# Substitutions in a minibinder against an XRE family regulator

The target is an XRE family transcriptional regulator from Betaproteobacteria, possibly just one domain of it, and the binder is a helical miniprotein of 94 residues.

Target sequence: MTSNPTAPPPELLRVVDAGALGPAIRARRRAQSLRIDDAASLSGVSVDLLSRLENGKGSVRLDKLLAVLDSLGLALVLGPKDHPTMQSVSRPGVEPAEQP

Starting binder: MEENYSKKEKKEIKKELKALKRYLNRLIKARKKILKGDKKGKSKIAKKLQIILKRFQRIIKKLKKNKNLKEVKELLKVLKKRMKEVKEEIDEMQ

A model of the two together, with the target as the first chain:
């Protein structure tokens, strides 16, 4: 299992593929103690759509994704992959400035 | 958590939850009017709205018990917006 204690979830997540987004959305919903059907109604989407999004299955229209993110208090930031901020988010909790 | 929130903020959140519950009850009433006035084209949509309104009711109930006031404030804002959208749907059917 994990050898480290559970770290607090990072405030920012670098989404490198579709598989990373679904679990993050589920984790946010669960942290708010929302049933999936309640969250779907808050977001103005079907339960099936939210389920597919959380499980990384099928396709979801961008406007529906943004509605879900907004209802859960999440947002997307778009930037170059090599931007220092983007690189720092993808690293496992260690700041680059601490290199020897 | 509820630490560091003022008594005034907690009281205001409780007032907002009560107001939102009254608004929800009005939406429930308006939905029932749609069922009485339309037996064909709108009853399927009205039944869908019943499910959504029940979910809103459940969310309000949970928010009343939630000790994390920051989270409650965020969800209240989202729920208010969604209820206005549902009201617009109901108004379009009348």
């Amino acid at each position: 299992m994990t050898s480290n204690p559970t770290a607090p979830p990072p405030e920012l997540l670098r989404v490198v593929d579709a598989g990373a987004l679904g679990p993050a959305i589920r984790a946010r919903r669960r942290a708010q103690s929302l049933r999936i059907d309640d969250a779907a109604s808050l977001s103005g989407v079907s339960v099936d759509l939210l389920s597919r999004l959380e499980n990384g299955k099928g396709s979801v229209r961008l406007d529906k994704l943004l509605a879900v993110l907004d209802s859960l208090g999440l947002a997307l930031v778009l930037g170059p992959k090599d931007h220092p901020t983007m690189q720092s988010v993808s690293r496992p909790g260690v700041e680059p400035a601490e290199q020897p | 958590m509820e630490e560091n929130y003022s008594k005034k903020e907690k009281k205001e959140i409780k007032k907002e939850l009560k107001a939102l519950k009254r608004y929800l009850n009005r939406l429930i009433k308006a939905r029932k009017k749609i069922l009485k006035g339309d037996k064909k084209g709108k009853s399927k949509i009205a039944k869908k709205l019943q499910i959504i309104l029940k979910r809103f009711q459940r969310i309000i109930k949970k928010l009343k018990k939630n000790k994390n006031l920051k989270e409650v404030k965020e969800l209240l804002k989202v729920l208010k917006k969604r209820m206005k959208e549902v009201k617009e749907e109901i108004d379009e059917m009348q």

The target's site combines an acidic pair (D37, D38), hydrophobic L34 and L42, polar Q32 and S41, and the stretch from D70 to G73. Binder helices 2 and 3 face it. Nothing here was measured: every structure and binding outcome is a computed prediction. Each round starts from the best design so far, called the reference, and substitutions are always in the binder.

## Round 1: K62Y+E71N

K62 on helix 2 grazes target S33, and E71 on helix 3 rests against target Q32. What this pair does, basically, is sharply reduce predicted binding. No reliable pose emerges, and such modest contacts don't explain why.

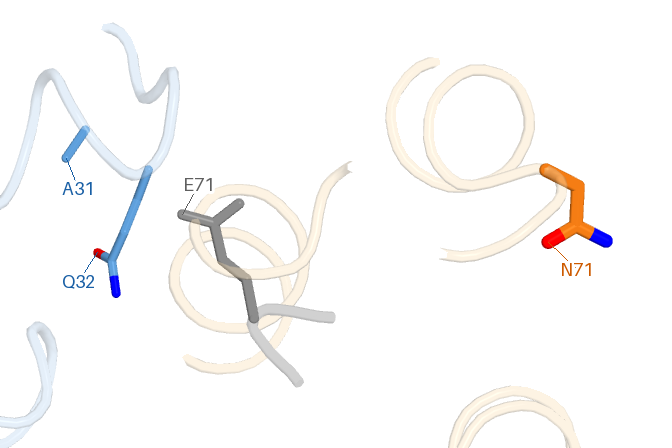
E71N overlaid on the earlier pose near target A31 and Q32, with the old side chain gray, the new one orange and target residues blue. In every panel, a dashed line is a polar contact in that particular model; the text follows the consensus of the predictions, so the two can differ.

## Round 2: F56L+L75Y+R82E

F56 (helix 2) touches target S41. On helix 3, L75 meets target Q32, while R82 hydrogen-bonds to the target's S41 backbone and lies against L42 and G44. With these substitutions, modelled binding appears greatly diminished, without a dependable pose. Glutamate cannot donate arginine's hydrogen bond, which may contribute.

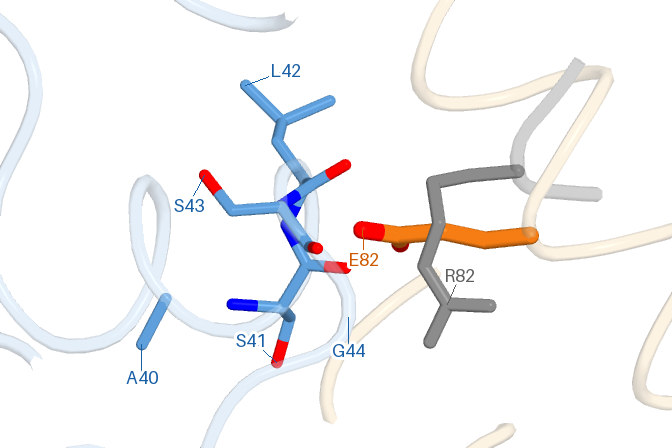
R82E overlaid on the earlier pose near target S41, L42 and G44.

## Round 3: I59L+L75N

I59 on helix 2 sits against target D38 and L42, and L75 against target Q32. Consider this pair, which worsens predicted binding severely. The binder cannot be placed with confidence, perhaps because a reshaped side chain and a newly polar one disturb hydrophobic packing.

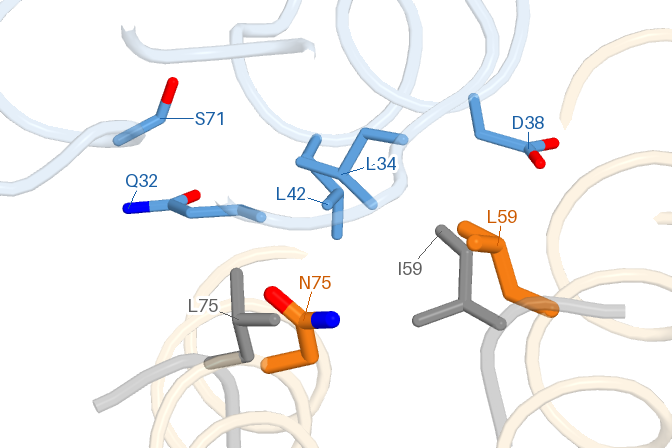
I59L+L75N near target Q32, L34, D38 and L42.

## Round 4: L75A+V78P+R82K

Along helix 3, L75 contacts target Q32, V78 target L42 and S71, and R82 the target's S41 backbone. In terms of predicted binding, this is a long step backward from the reference. No convincing pose remains. Proline may disrupt the helix, though both other side chains also lose reach.

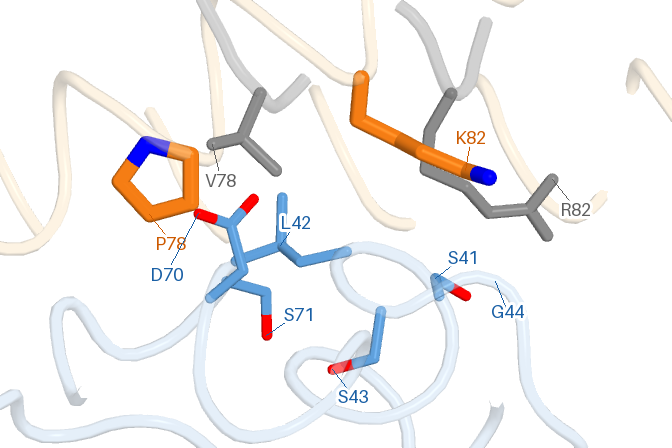
V78P+R82K near target S41, L42, D70 and S71.

## Round 5: A46G+R55G+E71I

On helix 2, A46 has no lasting target contact, whereas R55 forms a salt bridge with target D37 and a hydrogen bond to S41. E71 touches target Q32. After these substitutions, the binder is expected to hold on far more loosely than the reference. Its position is uncertain; the glycines remove the arginine's interactions and may destabilize the helix.

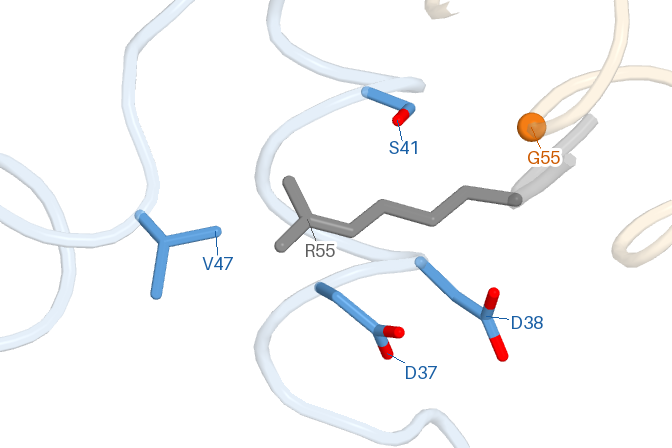
R55G near target D37, D38 and S41.

## Round 6: K62G+V78F+R82F

K62 skims target S33, while V78 and R82 both lean on target L42. In this binder, the combination greatly reduces computed binding and leaves no trustworthy pose. Two aromatic rings might crowd that leucine, and neither replaces arginine's hydrogen bond.

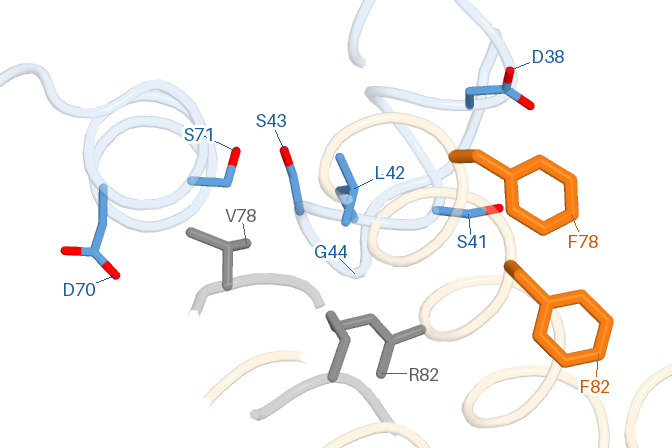
V78F+R82F overlaid on the earlier pose near target S41, L42 and S71.

## Round 7: R55H+V78Q

R55 pairs with target D37, and V78 nestles against target L42 and S71. What these substitutions do is boost predicted binding, so this becomes the reference.

H55 gives up the salt bridge but hydrogen-bonds to the target's D37 backbone, retaining the bond to S41. Q78 touches target S71 and hydrogen-bonds to the D70 backbone. Elsewhere, I59 loses its packing with target L42, and E71 with target Q32. The new backbone bonds plausibly outweigh those losses, though neither substitution is tested alone.

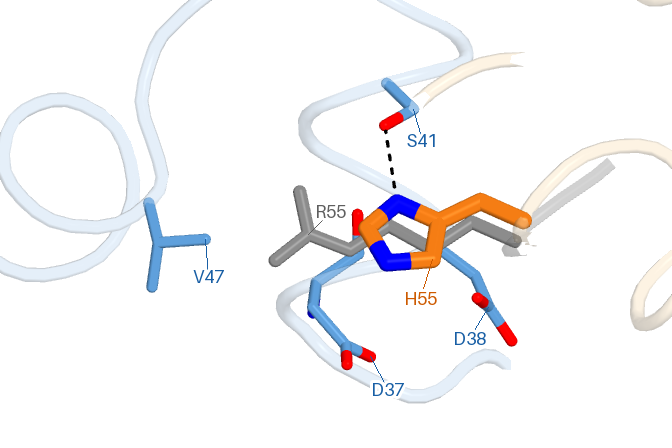
R55H near target D37, D38 and S41.

## Round 8: R58Q+L75F+R82A

R58 on helix 2 forms salt bridges with target D37 and D38, despite the target's positive R35 nearby. L75 touches target Q32 and L34, and R82 bonds to target S41. With this trio present, predicted binding appears much diminished. No pose is credible, possibly because charge pairing and a backbone bond disappear together.

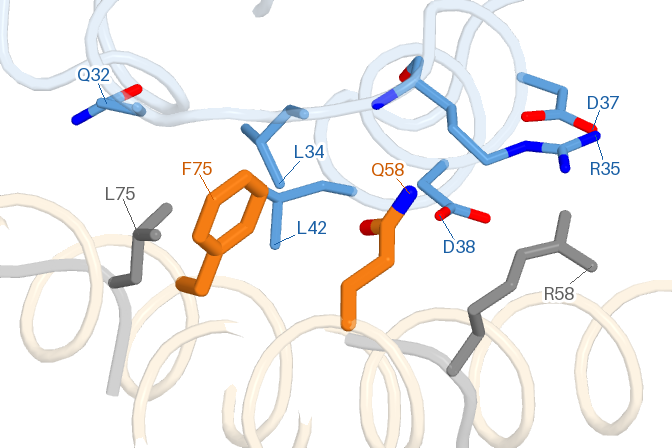
R58Q+L75F overlaid on the earlier pose near target Q32, L34, R35, D37 and D38.

## Round 9: E71D+L79M+K81L

On helix 3, E71 brushes target A31 and Q32, L79 meets target L42, and K81 forms a salt bridge with target D70. Consider this set, which makes computed binding far worse. The binder docks differently, with none of the new residues in steady contact. Losing the salt bridge could be part of the reason.

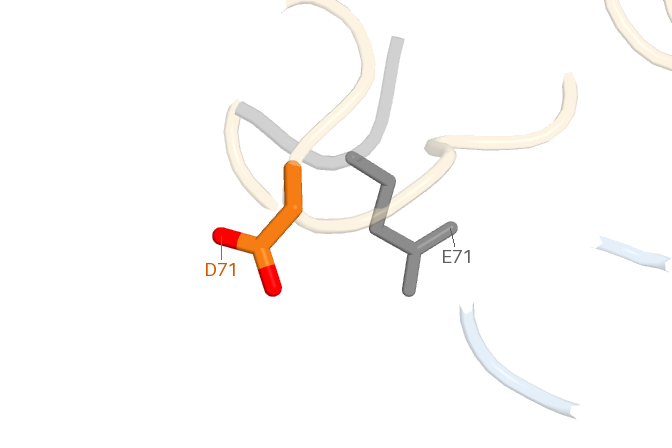
E71D with the old binder overlaid on the new pose, where no target residue is near enough to draw.

## Round 10: H55R+E71A+Q78V

H55 and Q78 bond to the target backbone at D37 and D70, and E71 lightly touches target A31 and Q32. For predicted binding, this is a major step back, with no reliable pose. Undoing round 7 probably costs something, but E71A may contribute too.

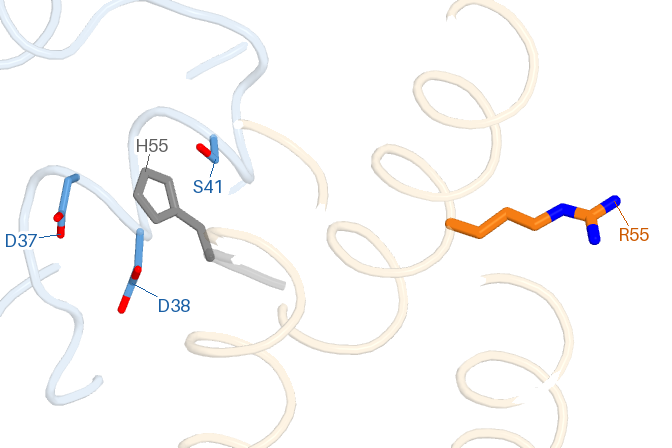
H55R overlaid on the earlier pose near target D37, D38 and S41.

## Round 11: I28L+G41F+Q78H

Binder I28 (helix 1) and G41 (a loop) make no consistent target contact, while Q78 bonds to the target's D70 backbone. After these substitutions, the modelled grip is far looser and the placement unresolved. Histidine may miss glutamine's bond, or replacing a loop glycine may strain the fold.

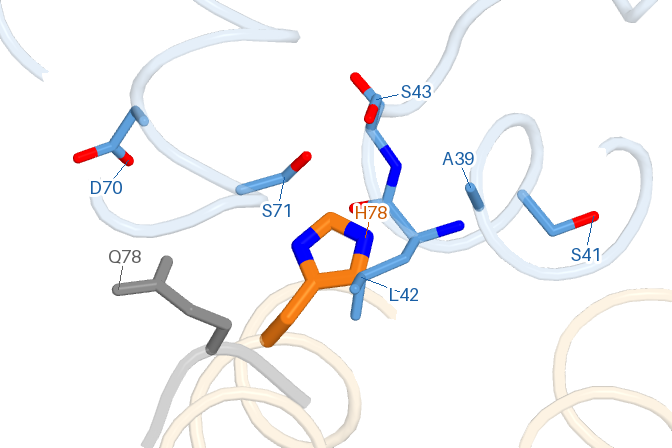
Q78H overlaid on the earlier pose near target L42, D70 and S71.

## Round 12: F56K+Q78S+R82K

F56 and R82 both contact target S41, and Q78 reaches target D70 and S71. Here the substitutions reduce predicted binding drastically, yielding no dependable pose. Serine and lysine might be too short to preserve the backbone bonds.

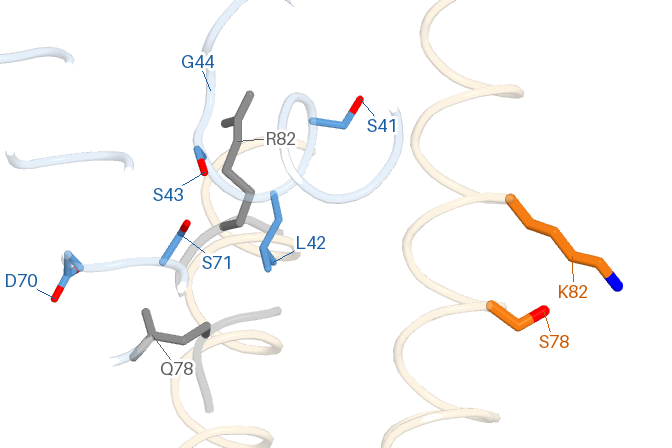
Q78S+R82K overlaid on the earlier pose near target S41, L42, D70 and S71.

## Round 13: I52T+K62M+E74H

I52 (helix 2) grazes target S41, K62 now bonds to the target's S33 backbone, and E74 (helix 3) forms a salt bridge with target R28. What this set does, basically, is improve predicted binding, and it becomes the reference.

T52 still only grazes target S41. M62 lies against target S33 and L34. H74 trades the salt bridge for hydrogen bonds to the target backbone at S71 and G73, and contacts L72. Binder I59 and Q78 also settle against target L42, and E71 against target Q32. A closer fit along both helices is a plausible explanation.

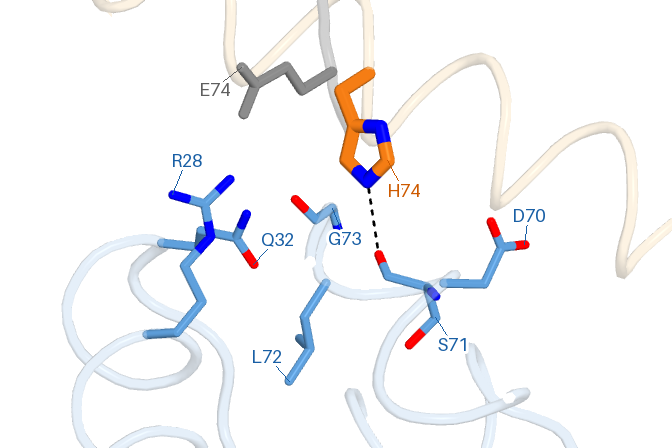
E74H near target R28, S71, L72 and G73.

## Round 14: H55R+H74T

Both histidines bond to the target backbone, H55 at D37 and H74 at S71 and G73. With both replaced, computed binding appears diminished. R55 recovers its salt bridge with target D37 but lacks the backbone bond, and T74 hardly reaches target G73. This suggests that the salt bridge cannot make up for what the histidines jointly provide.

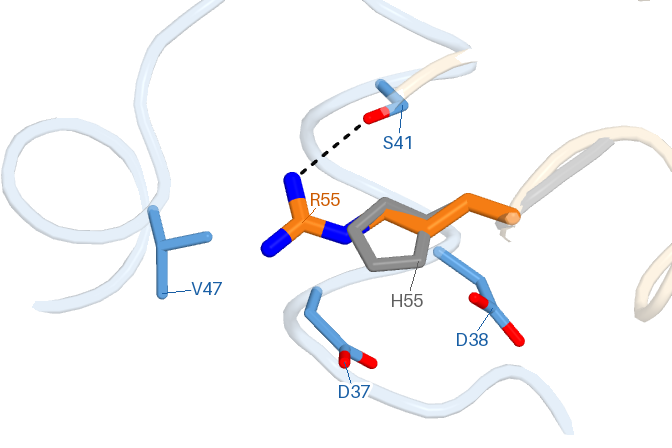
H55R near target D37, D38 and S41.

## Round 15: H55Q+F56W+Q78N

H55 contacts target D37, D38 and S41, F56 touches target S41, and Q78 now rests on target L42 and S71. Consider this combination, which worsens expected binding greatly. No clear pose emerges; tryptophan's bulk or asparagine's shorter reach could be involved, as could the lost histidine.

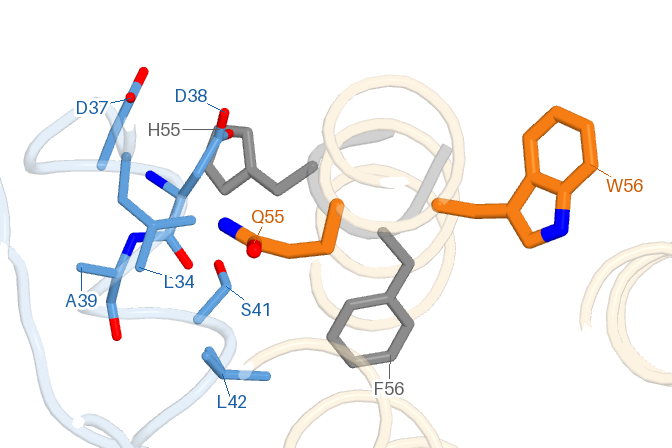
H55Q+F56W overlaid on the earlier pose near target D37, D38, S41 and L42.

## Round 16: F56L+K70A+E71T

F56 lies against target S41, K70 (helix 3) has no persistent target contact, and E71 touches target Q32. In terms of predicted binding, this is an improvement over the reference, and all three are kept.

L56 packs against target L42, A70 remains off the interface, and T71 keeps contact with target Q32. I59 and L75 gain packing with target L34, while M62 loses it and R82 leaves target G44. Better hydrophobic fit may explain the gain. F56L was also in round 2's losing set, so a poor combination need not rule out each member.

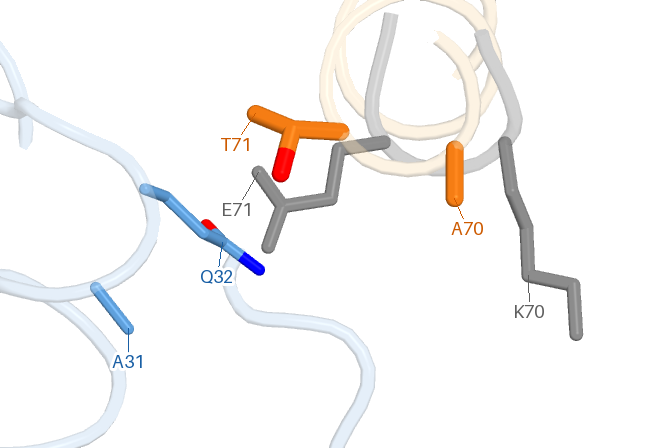
K70A+E71T with target A31 and Q32.

## What this target wants

The best design comes from round 16, with far better predicted binding than the start and a confidently modelled interface. It carries I52T+R55H+F56L+K62M+K70A+E71T+E74H+V78Q.

Final binder: MEENYSKKEKKEIKKELKALKRYLNRLIKARKKILKGDKKGKSKIAKKLQITLKHLQRIIKMLKKNKNLATVKHLLKQLKKRMKEVKEEIDEMQ

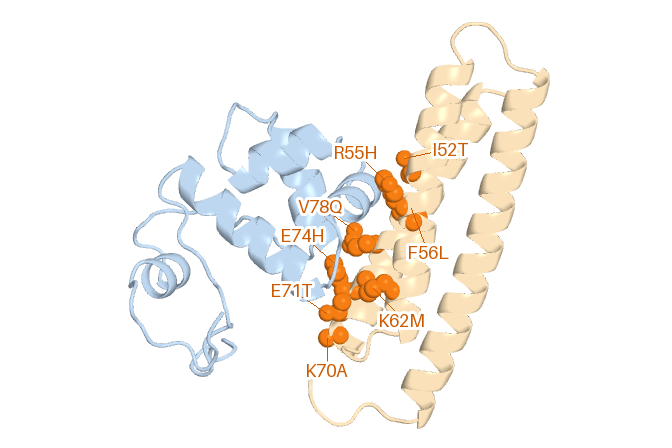
The final complex, with the target pale blue, the binder pale orange and side chains that differ from the start as orange spheres.

The predictions favor side chains that hydrogen-bond to the target's backbone: binder H55 to D37, H74 to S71 and G73, Q78 to D70, and R82 to S41. They also favor aliphatic residues at binder positions 56, 59, 75 and 79 around target L34 and L42, with positive R58 facing target D37 and D38, and K81 facing target D70. Binder M62 and T71 add packing at target S33 and Q32.

They disfavor combinations that put glycine or proline in the helices, or add aromatic bulk at the interface. Every set replacing binder L75 or R82 also fares badly. Because substitutions always come in groups, these preferences at single positions remain inferences.